# An antibody Fv against a mushroom kinesin light chain

Target, kinesin light chain from Agaricus bisporus var. burnettii (possibly a single domain): MTSPAEGPPLRLLALDGGGIRGLSELLVLKEVMHQLMGVLSGLALVYSEQGQWKEAEALQMMVMEKRKRLLGDDHPHTLTSMGNLALTYWNLGQREEAEELEVMMEKRQQLSDDDYDC

Starting Fv: VH: QVQLVQSGGGVVQPRRSLRLSCAASGFTLSDYKMHWVRQAPGKGLEWVAVIGRVGGRTYYADSVKGRFTVSRDNSKNTLYLQMNSLRAEDTSVYYCARDLFGPFIDGGLVPYLDTWGQGTLVTVSS VL: QPVLTQPPSASGSPGQRVTISCSGSSSFSSSVFVNWYQQLPGTAPKLLIYSNSNRASGVPDRFSGSKSGTSASLAISGLQSEDEAVYYCAARDPNQPFGRVFGGGTKLTVL

The predicted pose of the binder on its target:
Amino acid sequence: MTSPAEGPPLRLLALDGGGIRGLSELLVLKEVMHQLMGVLSGLALVYSEQGQWKEAEALQMMVMEKRKRLLGDDHPHTLTSMGNLALTYWNLGQREEAEELEVMMEKRQQLSDDDYDC
Amino acid sequence: QVQLVQSGGGVVQPRRSLRLSCAASGFTLSDYKMHWVRQAPGKGLEWVAVIGRVGGRTYYADSVKGRFTVSRDNSKNTLYLQMNSLRAEDTSVYYCARDLFGPFIDGGLVPYLDTWGQGTLVTVSS
Amino acid sequence: QPVLTQPPSASGSPGQRVTISCSGSSSFSSSVFVNWYQQLPGTAPKLLIYSNSNRASGVPDRFSGSKSGTSASLAISGLQSEDEAVYYCAARDPNQPFGRVFGGGTKLTVL
């Protein structure tokens, strides 16, 4: 999805002051979605603690998918979602899927440790 | 009760081999990653190796790579460390430890070892 | 190889508060979580704190952990003679899958 529903030339974009304001609104929406994913991640952990693995899986898959799009594949919160989904897969008996996700998570965390700025 | 009971240590000459055992009770070994950590006399802790929950993936510290092999027998609920080509610097108390994988809090993955065996002394001396 | 630096020793009198620090090398990221282990004389290490600040089961609330930037701290309030031990911080080894890096340990003496 692109904010430039402005298929017009770059000169038109530069002339529209709404572009700067629109960028601010997109950053606020992105932060709201980021915070929402944190709340849903927490709810999934509650399901996990209660042994409700199928409910946890549904939330964790959605949260991981959204985090990949919002934050990127290597973002620490995306990696956290991968780890928790791996735990859920394990408890659902999907052992090979769980281990594949664990290895992928670990490899991506190694790559992101040097790139991540706090 | 969750417990790890170790055996198999002793005194051995350099370049010889020794196998350590770590028997788990109170939990199913194959549900957890398992680690070996060693401590030379009067020194700190040094991570040695890990084996994955399915038992096929292993990773080693550079200091032991190619010489040590971690394995498990899930039917006996027992973890092993095969130590070949032993050197004087391998003299240590060896601990097995259970890795509690998850649940994870946002922004961090938690690598922690929640249950440790009692330790097994391996002495490599001429 | 990543290094976790701890003071080699610390001391305090009974009832006092003691803080033990743990800091990483230049590659020690603020997203890295630190665990703390207690090793009483002649025994195996025991998990005290995981994920920077969470107490392991059975650990008294006078033990607390925190992390700020690239530095982590273990605090022991209400110091007791049984707290005399070596304390290790630990973190993930960024160069080894599922590997661990331990600090050098801090020997706590209760005066």
């Amino acid at each position: 999805m692109t904010s430039p529903a402005e298929g017009p030339p770059l000169r038109l974009l530069a002339l529209d002051g709404g572009g700067i304001r629109g960028l601010s609104e997109l950053l606020v929406l992105k932060e709201v979605m980021h915070q929402l994913m944190g709340v849903l991640s927490g709810l999934a952990l509650v399901y996990s603690e209660q042994g409700q693995w199928k409910e946890a899986e549904a939330l964790q898959m959605m949260v991981m998918e959204k985090r990949k799009r919002l934050l990127g594949d290597d973002h620490p919160h995306t990696l956290t979602s991968m780890g928790n989904l791996a735990l859920t897969y394990w408890n659902l008996g999907q052992r090979e899927e769980a281990e594949e996700l664990e290895v992928m998570m670990e490899k991506r965390q190694q790559l992101s440790d040097d790139d991540y700025d706090c | 009760q969750v417990q790890l009971v170790q055996s198999g240590g002793g005194v051995v000459q350099p370049r010889r081999s020794l196998r350590l055992s770590c028997a788990a009770s109170g939990f199913t070994l194959s549900d957890y990653k398992m680690h070996w950590v060693r401590q030379a006399p009067g020194k700190g802790l040094e991570w040695v190796a890990v084996i994955g929950r399915v038992g096929g993936r292993t990773y080693y510290a550079d200091s032991v790579k190619g010489r040590f092999t971690v394995s498990r027998d899930n039917s006996k609920n027992t973890l092993y460390l095969q130590m070949n080509s032993l050197r004087a610097e391998d003299t240590s108390v060896y601990y097995c430890a259970r890795d509690l994988f998850g649940p994870f809090i946002d922004g961090g993955l938690v690598p922690y070892l929640d249950t440790w065996g009692q330790g097994t002394l391996v002495t490599v001396s001429s | 190889q990543p290094v976790l630096t701890q003071p080699p020793s610390a001391s305090g009198s009974p009832g006092q508060r003691v803080t033990i620090s743990c800091s990483g090398s230049s590659s020690f990221s603020s997203s890295v979580f630190v665990n703390w282990y207690q090793q009483l004389p002649g025994t195996a290490p025991k998990l005290l704190i995981y994920s920077n600040s969470n107490r392991a089961s059975g650990v008294p609330d006078r033990f607390s952990g925190s992390k700020s930037g690239t530095s982590a701290s273990l605090a022991i309030s209400g110091l007791q003679s049984e707290d005399e031990a070596v304390y290790y911080c630990a973190a993930r080894d960024p160069n080894q899958p599922f590997g661990r890096v331990f600090g050098g340990g801090t020997k706590l003496t209760v005066l």

The site is mostly helical. Target residues G83, A86, L87 and W90 form a largely nonpolar patch beside an acidic stretch that includes E99, E100, E102 and E106. At the start, CDR-H3 covers the patch and reaches R67, CDR-H1 and CDR-H2 meet W90, R95 and E102, and CDR-L3 lies over E106, Q109 and Q110.

Binder residues are marked HC (heavy chain) or LC (light chain) and numbered sequentially along each chain, while unmarked residues belong to the target. Every structure and outcome here is computed, and none is measured in an assay. Each mutant is built on and compared with the reference, the best design up to that point.

## CDR-H2 and CDR-L3 along the acidic stretch

HC R53Y replaces an arginine that lies against W90 and forms a salt bridge with E102. Predicted affinity rises, and the mutant becomes the reference. The tyrosine touches W90, R95, A98, E99 and E102 and hydrogen bonds to the last two, while HC D31 and HC Y32 gain contacts with W90. The ring probably fills this partly nonpolar surface well enough to outweigh the lost charge pair.

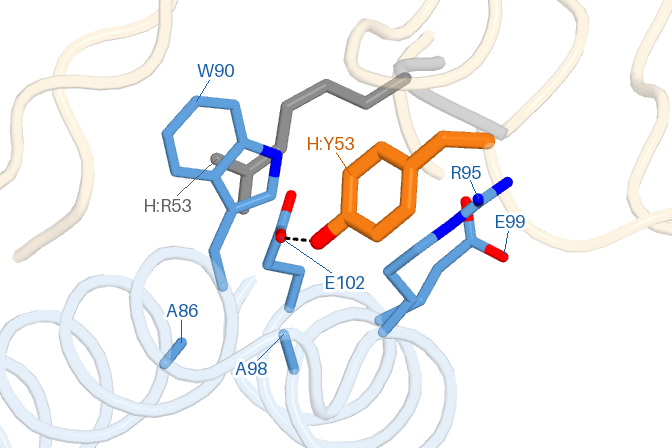
HC R53Y, with the old side chain gray, the new one orange, and target residues W90, R95, A98, E99 and E102 in blue. Throughout, dashed lines are the polar contacts of just the one model drawn; the description keeps to bonds found in a majority of the models.

LC F98Y adds a hydroxyl to a ring that rests on E99, E102, V103 and E106. The mutant ranks lower and is set aside. Its placement is too uncertain to read contacts from, so a lack of room for the hydroxyl is only a guess.

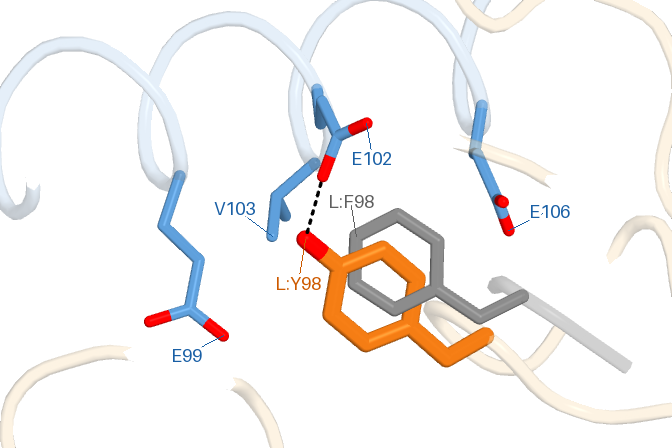
LC F98Y beside E99, E102, V103 and E106.

HC G55K puts a lysine where glycine makes no lasting contact. Predicted binding is improved, and the substitution is kept. The new residue forms a backbone hydrogen bond with E99 and a salt bridge with E100, and HC R57 switches from E96 to E100. Added positive charge likely suits this cluster of glutamates.

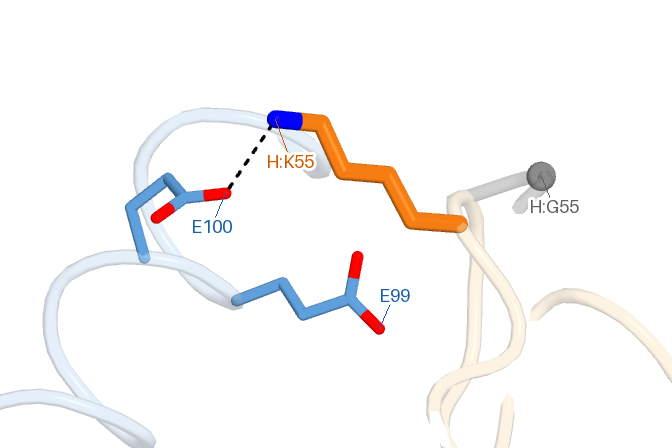
HC G55K beside E99 and E100.

LC R92Y removes an arginine that pairs with E106 and both packs against and hydrogen bonds to Q109. Predicted affinity falls sharply, so the arginine stays. The tyrosine touches and hydrogen bonds to E106, but the Q109 contacts vanish and the binder shifts. Losing the hold on Q109 may matter as much as losing the charge.

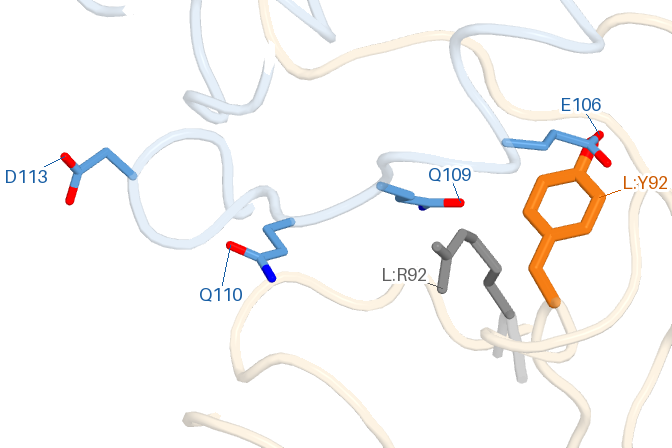
LC R92Y among E106, Q109, Q110 and D113.

## CDR-H3 and the surface around W90

The next mutant combines HC Y32V, HC P103L, HC G107W and HC L109Q. The original residues contact, respectively, W90, L87, T80 (through a backbone hydrogen bond), and E102 with M105. It ranks lower and is dropped. The binder moves, and HC W107 settles on G83, N84, M105 and Q109. HC V32 and HC Q109 have no steady partner, and HC L103 only grazes W90 and N91. The new tryptophan contacts apparently cannot repay the lost packing, though no single substitution can be blamed.

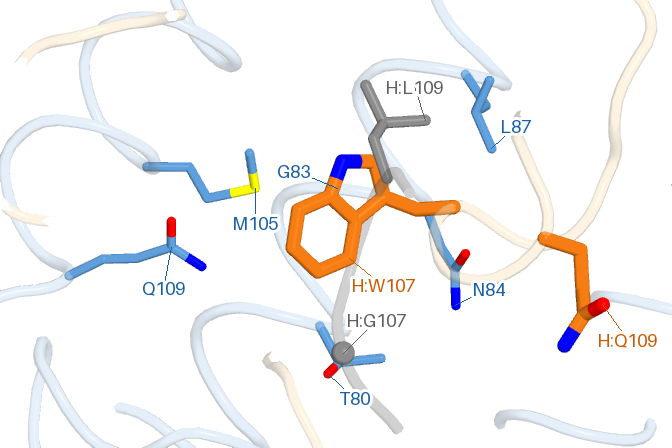
HC G107W and HC L109Q near T80, G83, N84, M105 and Q109, with the old binder overlaid on the new pose.

HC Y53G strips away the ring that spans W90, R95, A98, E99 and E102. Predicted binding is greatly reduced, and the tyrosine is retained. No reliable pose emerges, which is consistent with this side chain anchoring CDR-H2.

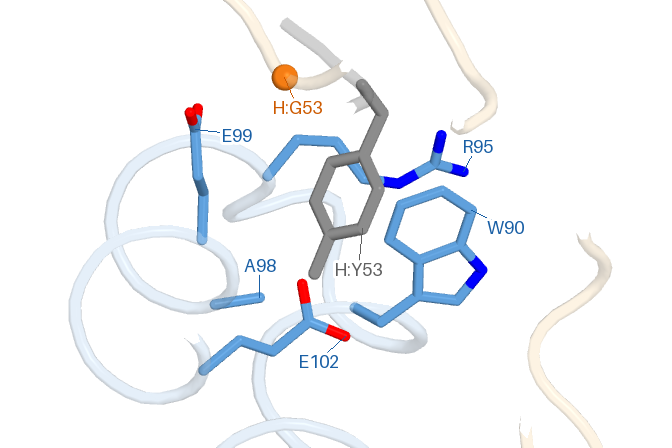
HC Y53G beside W90, R95, A98, E99 and E102.

## The Q110 edge and the heavy-chain loops

LC P97H changes a proline that only brushes E106 and Q110. Predicted binding is unchanged, and the reference stands. Histidine packs against both residues and hydrogen bonds to Q110, but these contacts bring no evident benefit.

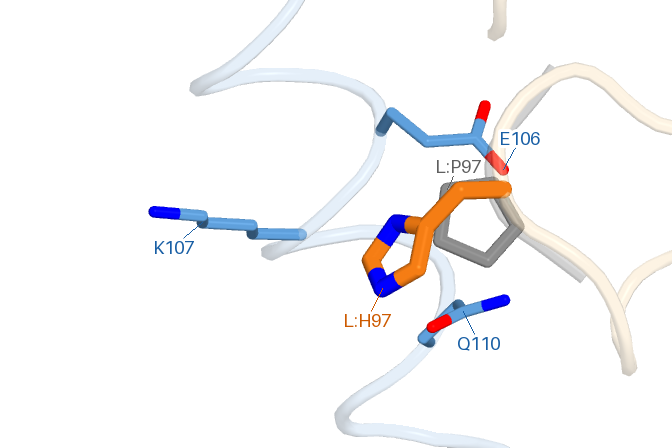
LC P97H beside E106, K107 and Q110.

HC V54S, HC P111Y, LC N95K and LC P97L come together. Beforehand, the valine lies on R95 and E96, HC P111 has no stable contact, LC N95 skims Q110, and LC P97 skims E106 and Q110. The mutant ranks higher, and all four enter the reference. HC S54 touches R95 and E99, HC Y111 hydrogen bonds to E102, LC K95 makes a backbone hydrogen bond with Q110, and LC L97 rests on E106, K107 and Q110. HC K55 also gains a salt bridge with E96. Engaging three underused positions plausibly helps, but the credit cannot be divided.

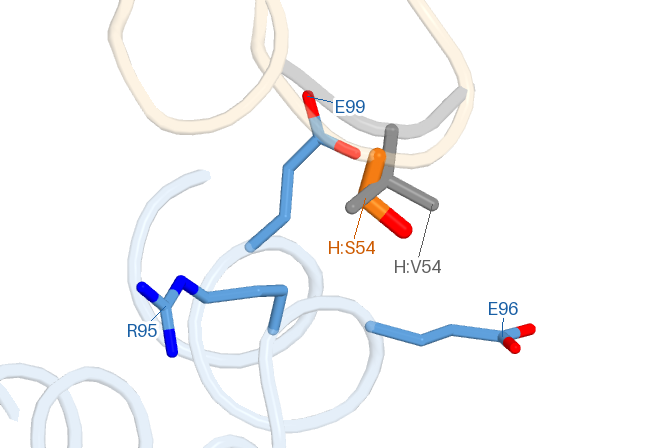
HC V54S beside R95, E96 and E99.

HC Y53R with HC Y111N replaces two tyrosines, one spanning W90 to E102 and the other hydrogen bonded to E102. Predicted affinity falls steeply, and neither change is kept. The arginine recovers its W90 contact and E102 salt bridge but misses R95, A98 and E99, while the asparagine finds no partner. HC D31 loses its hydrogen bond to W90 and HC Y32 its packing there, suggesting that HC Y53 also positions CDR-H1.

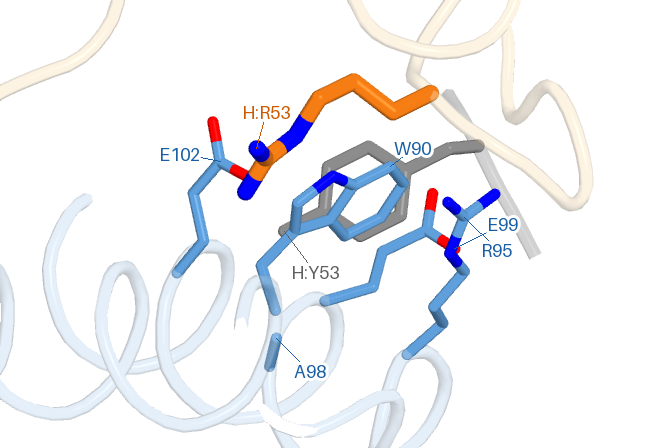
HC Y53R, from the mutant with HC Y111N, beside W90, R95, A98, E99 and E102.

HC Y53R is also paired with HC D99E, which lengthens an aspartate with no regular target contact. This mutant ranks lower and is discarded. The new glutamate stays unengaged, the arginine again reaches only W90 and E102, and the same CDR-H1 contacts disappear. The milder decline hints that HC Y111 contributes, although the two mutants also differ at HC position 99.

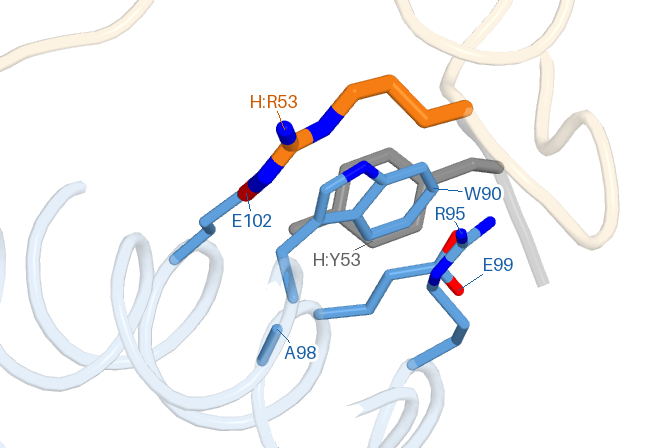
HC Y53R, from the mutant with HC D99E, beside W90, R95, A98, E99 and E102.

HC Y59H alters a residue in glancing contact with V103. Predicted affinity holds level, and the substitution is not adopted. Histidine makes no steady contact, so the original touch probably counts for little.

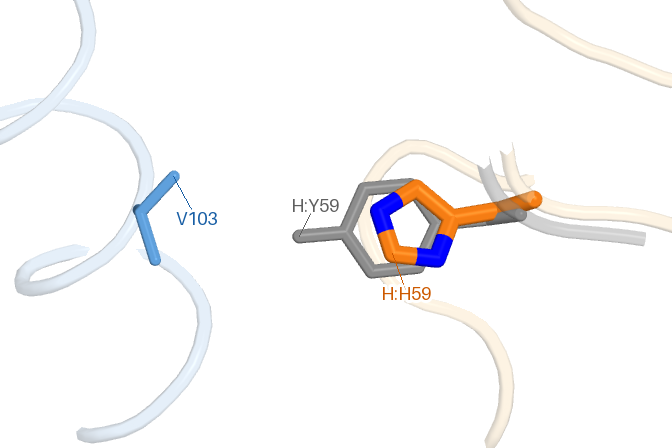
HC Y59H near V103.

## From T80 across to CDR-L3

Another mutant carries HC R57N, HC G107F, HC Y111D and LC R92W. In the reference, HC R57 pairs with E99 and E100 and touches V103, HC G107 makes a backbone hydrogen bond with T80, HC Y111 bonds to E102, and LC R92 pairs with E106 and lies on Q109. Predicted binding is much reduced, and all four are dropped. HC F107 keeps the T80 bond and adds P76 and H77. However, HC N57 only hydrogen bonds to E99, HC D111 is unengaged, and LC W92 retains just the Q109 packing. Removing two positive charges and adding a negative one likely suits this acidic face poorly.

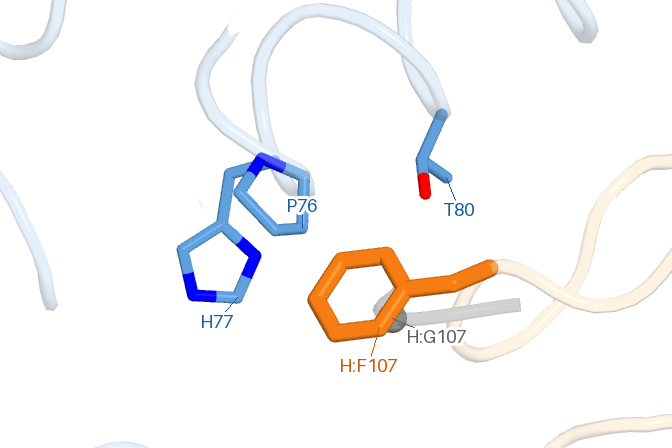
HC G107F beside P76, H77 and T80.

HC D31W and HC G108A change residues that make backbone hydrogen bonds with W90 and T80, respectively; the aspartate also pairs with R95. The mutant ranks about level, leaving the reference in place. Both hydrogen bonds survive, and the tryptophan lies against R95, so packing may stand in for the salt bridge.

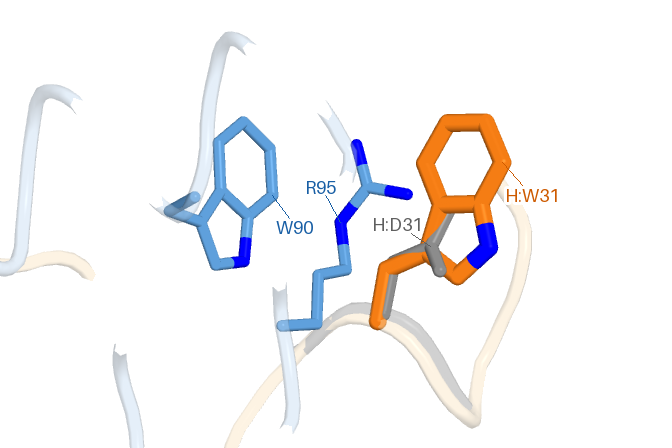
HC D31W beside W90 and R95.

HC G52L and LC A56P replace a glycine in faint contact with E99 and an alanine with no steady contact. Predicted affinity rises, and both are carried forward. The leucine packs against E99, while the proline remains unengaged. Elsewhere, LC P94 gains packing and a main-chain hydrogen bond with L111, and LC K95 pairs with D113. Filling space beside E99 is a plausible cause, but neither substitution is tested alone, and their own contacts do not explain the CDR-L3 gains.

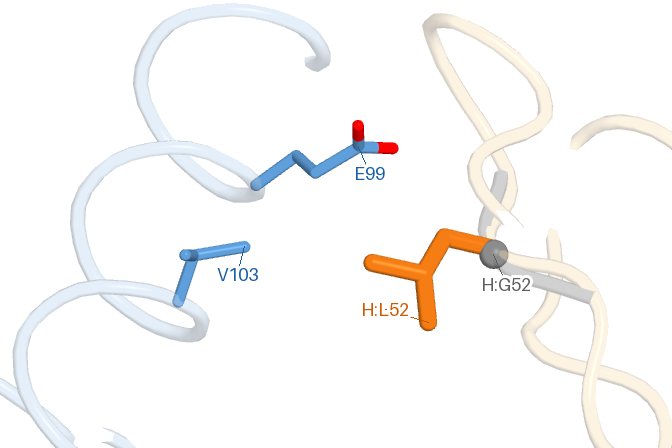
HC G52L beside E99 and V103.

## The R95 rim and the nonpolar patch

HC D31E, HC S54T, HC Y111W and LC K95S form the next mutant. The aspartate engages W90 and R95, the serine lies on R95, E96 and E99, and the tyrosine now only skims E102, M105 and E106. The lysine contacts Q110, D113 and Y116. The mutant ranks lower and is not kept. HC E31 and HC T54 preserve similar contacts and HC W111 hydrogen bonds to E102, but LC S95 merely grazes Q110. The lysine's lost reach is the most visible suspect, though contacts of HC K55, HC R57 and HC F104 also slip.

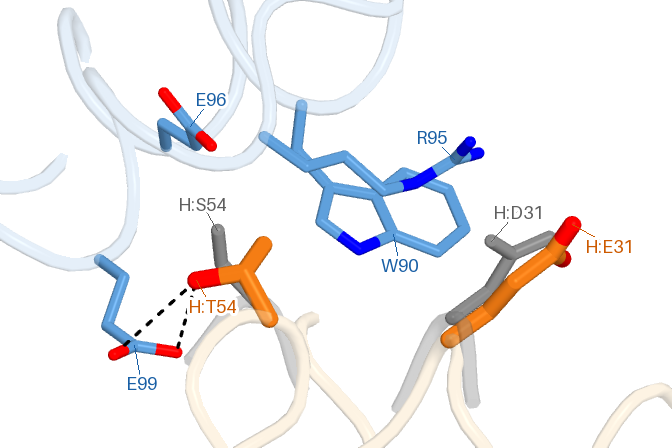
HC S54T and HC D31E beside W90, R95, E96 and E99.

HC F101P replaces a ring seated on A86, L87, W90 and E102. Predicted binding is reduced, so phenylalanine remains. Proline reaches only W90, HC F104 loses its T80 contact and N84 hydrogen bond, and HC D106 loses its R67 salt bridge. Proline probably both underfills the patch and reshapes CDR-H3.

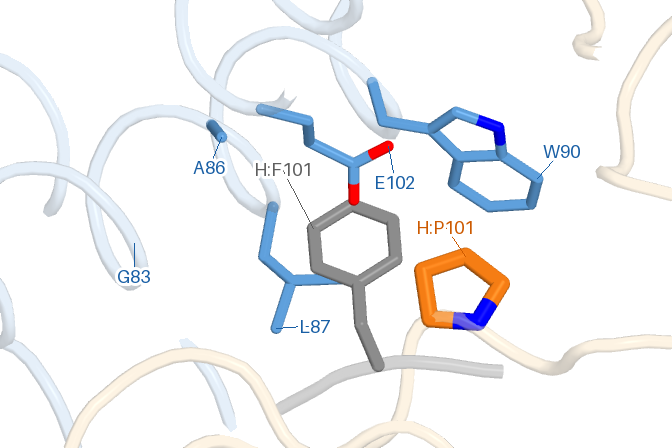
HC F101P beside G83, A86, L87, W90 and E102.

HC D31N, HC S54A, HC G108Y and LC R92F are made together. The old residues engage, in turn, W90 and R95, the R95–E96–E99 surface, T80, and E106 with Q109. Predicted binding is essentially unchanged, and the reference is retained. HC N31 and HC A54 keep their backbone hydrogen bonds, HC Y108 barely reaches T80, and LC F92 still lies on Q109. HC Y111 regains its E102 bond as LC P94 lets go of L111. The salt bridges to R95 and E106 thus appear dispensable in this combination, though gains may be masking losses.

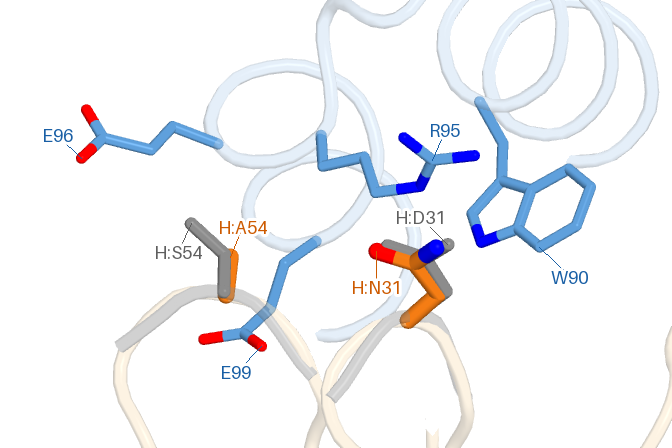
HC S54A and HC D31N beside W90, R95, E96 and E99.

## What the target favors

The best design carries HC G52L, R53Y, V54S, G55K and P111Y with LC A56P, N95K and P97L. It ranks far above the start, and its interface is predicted with confidence.

Final Fv: VH: QVQLVQSGGGVVQPRRSLRLSCAASGFTLSDYKMHWVRQAPGKGLEWVAVILYSKGRTYYADSVKGRFTVSRDNSKNTLYLQMNSLRAEDTSVYYCARDLFGPFIDGGLVYYLDTWGQGTLVTVSS VL: QPVLTQPPSASGSPGQRVTISCSGSSSFSSSVFVNWYQQLPGTAPKLLIYSNSNRPSGVPDRFSGSKSGTSASLAISGLQSEDEAVYYCAARDPKQLFGRVFGGGTKLTVL

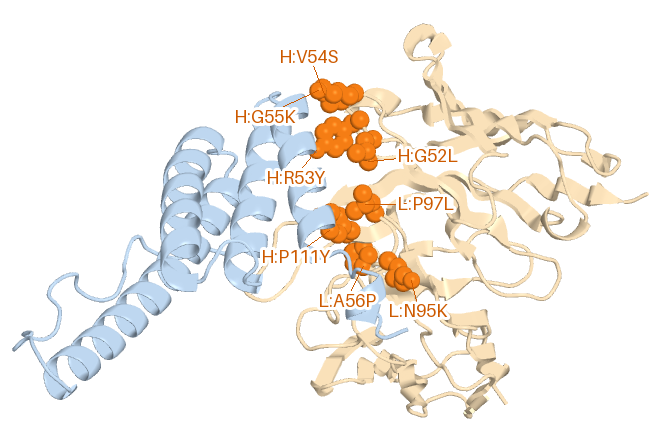
The whole final complex, with the target pale blue, the binder pale orange, and side chains that differ from the start as orange spheres.

The predictions most clearly favor three aromatic residues: HC Y53 between W90 and E102, HC F101 on the A86–L87–W90 patch, and LC F98 over V103 and E106. They also favor positive charge facing the glutamates, shown directly for HC K55 and suggested for HC R57. Arginine is the safest choice at LC position 92, although phenylalanine is tolerated in one combination.

HC L52, HC Y111, LC K95 and LC L97 are supported only as parts of combined changes. HC positions 31 and 59 look permissive, and HC position 54 seems to accept small residues.

The predictions argue against arginine or glycine at HC position 53, proline at HC position 101, and tyrosine at LC positions 92 and 98. Bulky residues at HC position 107 appear only in lower-ranking combinations, so glycine remains the cautious choice there.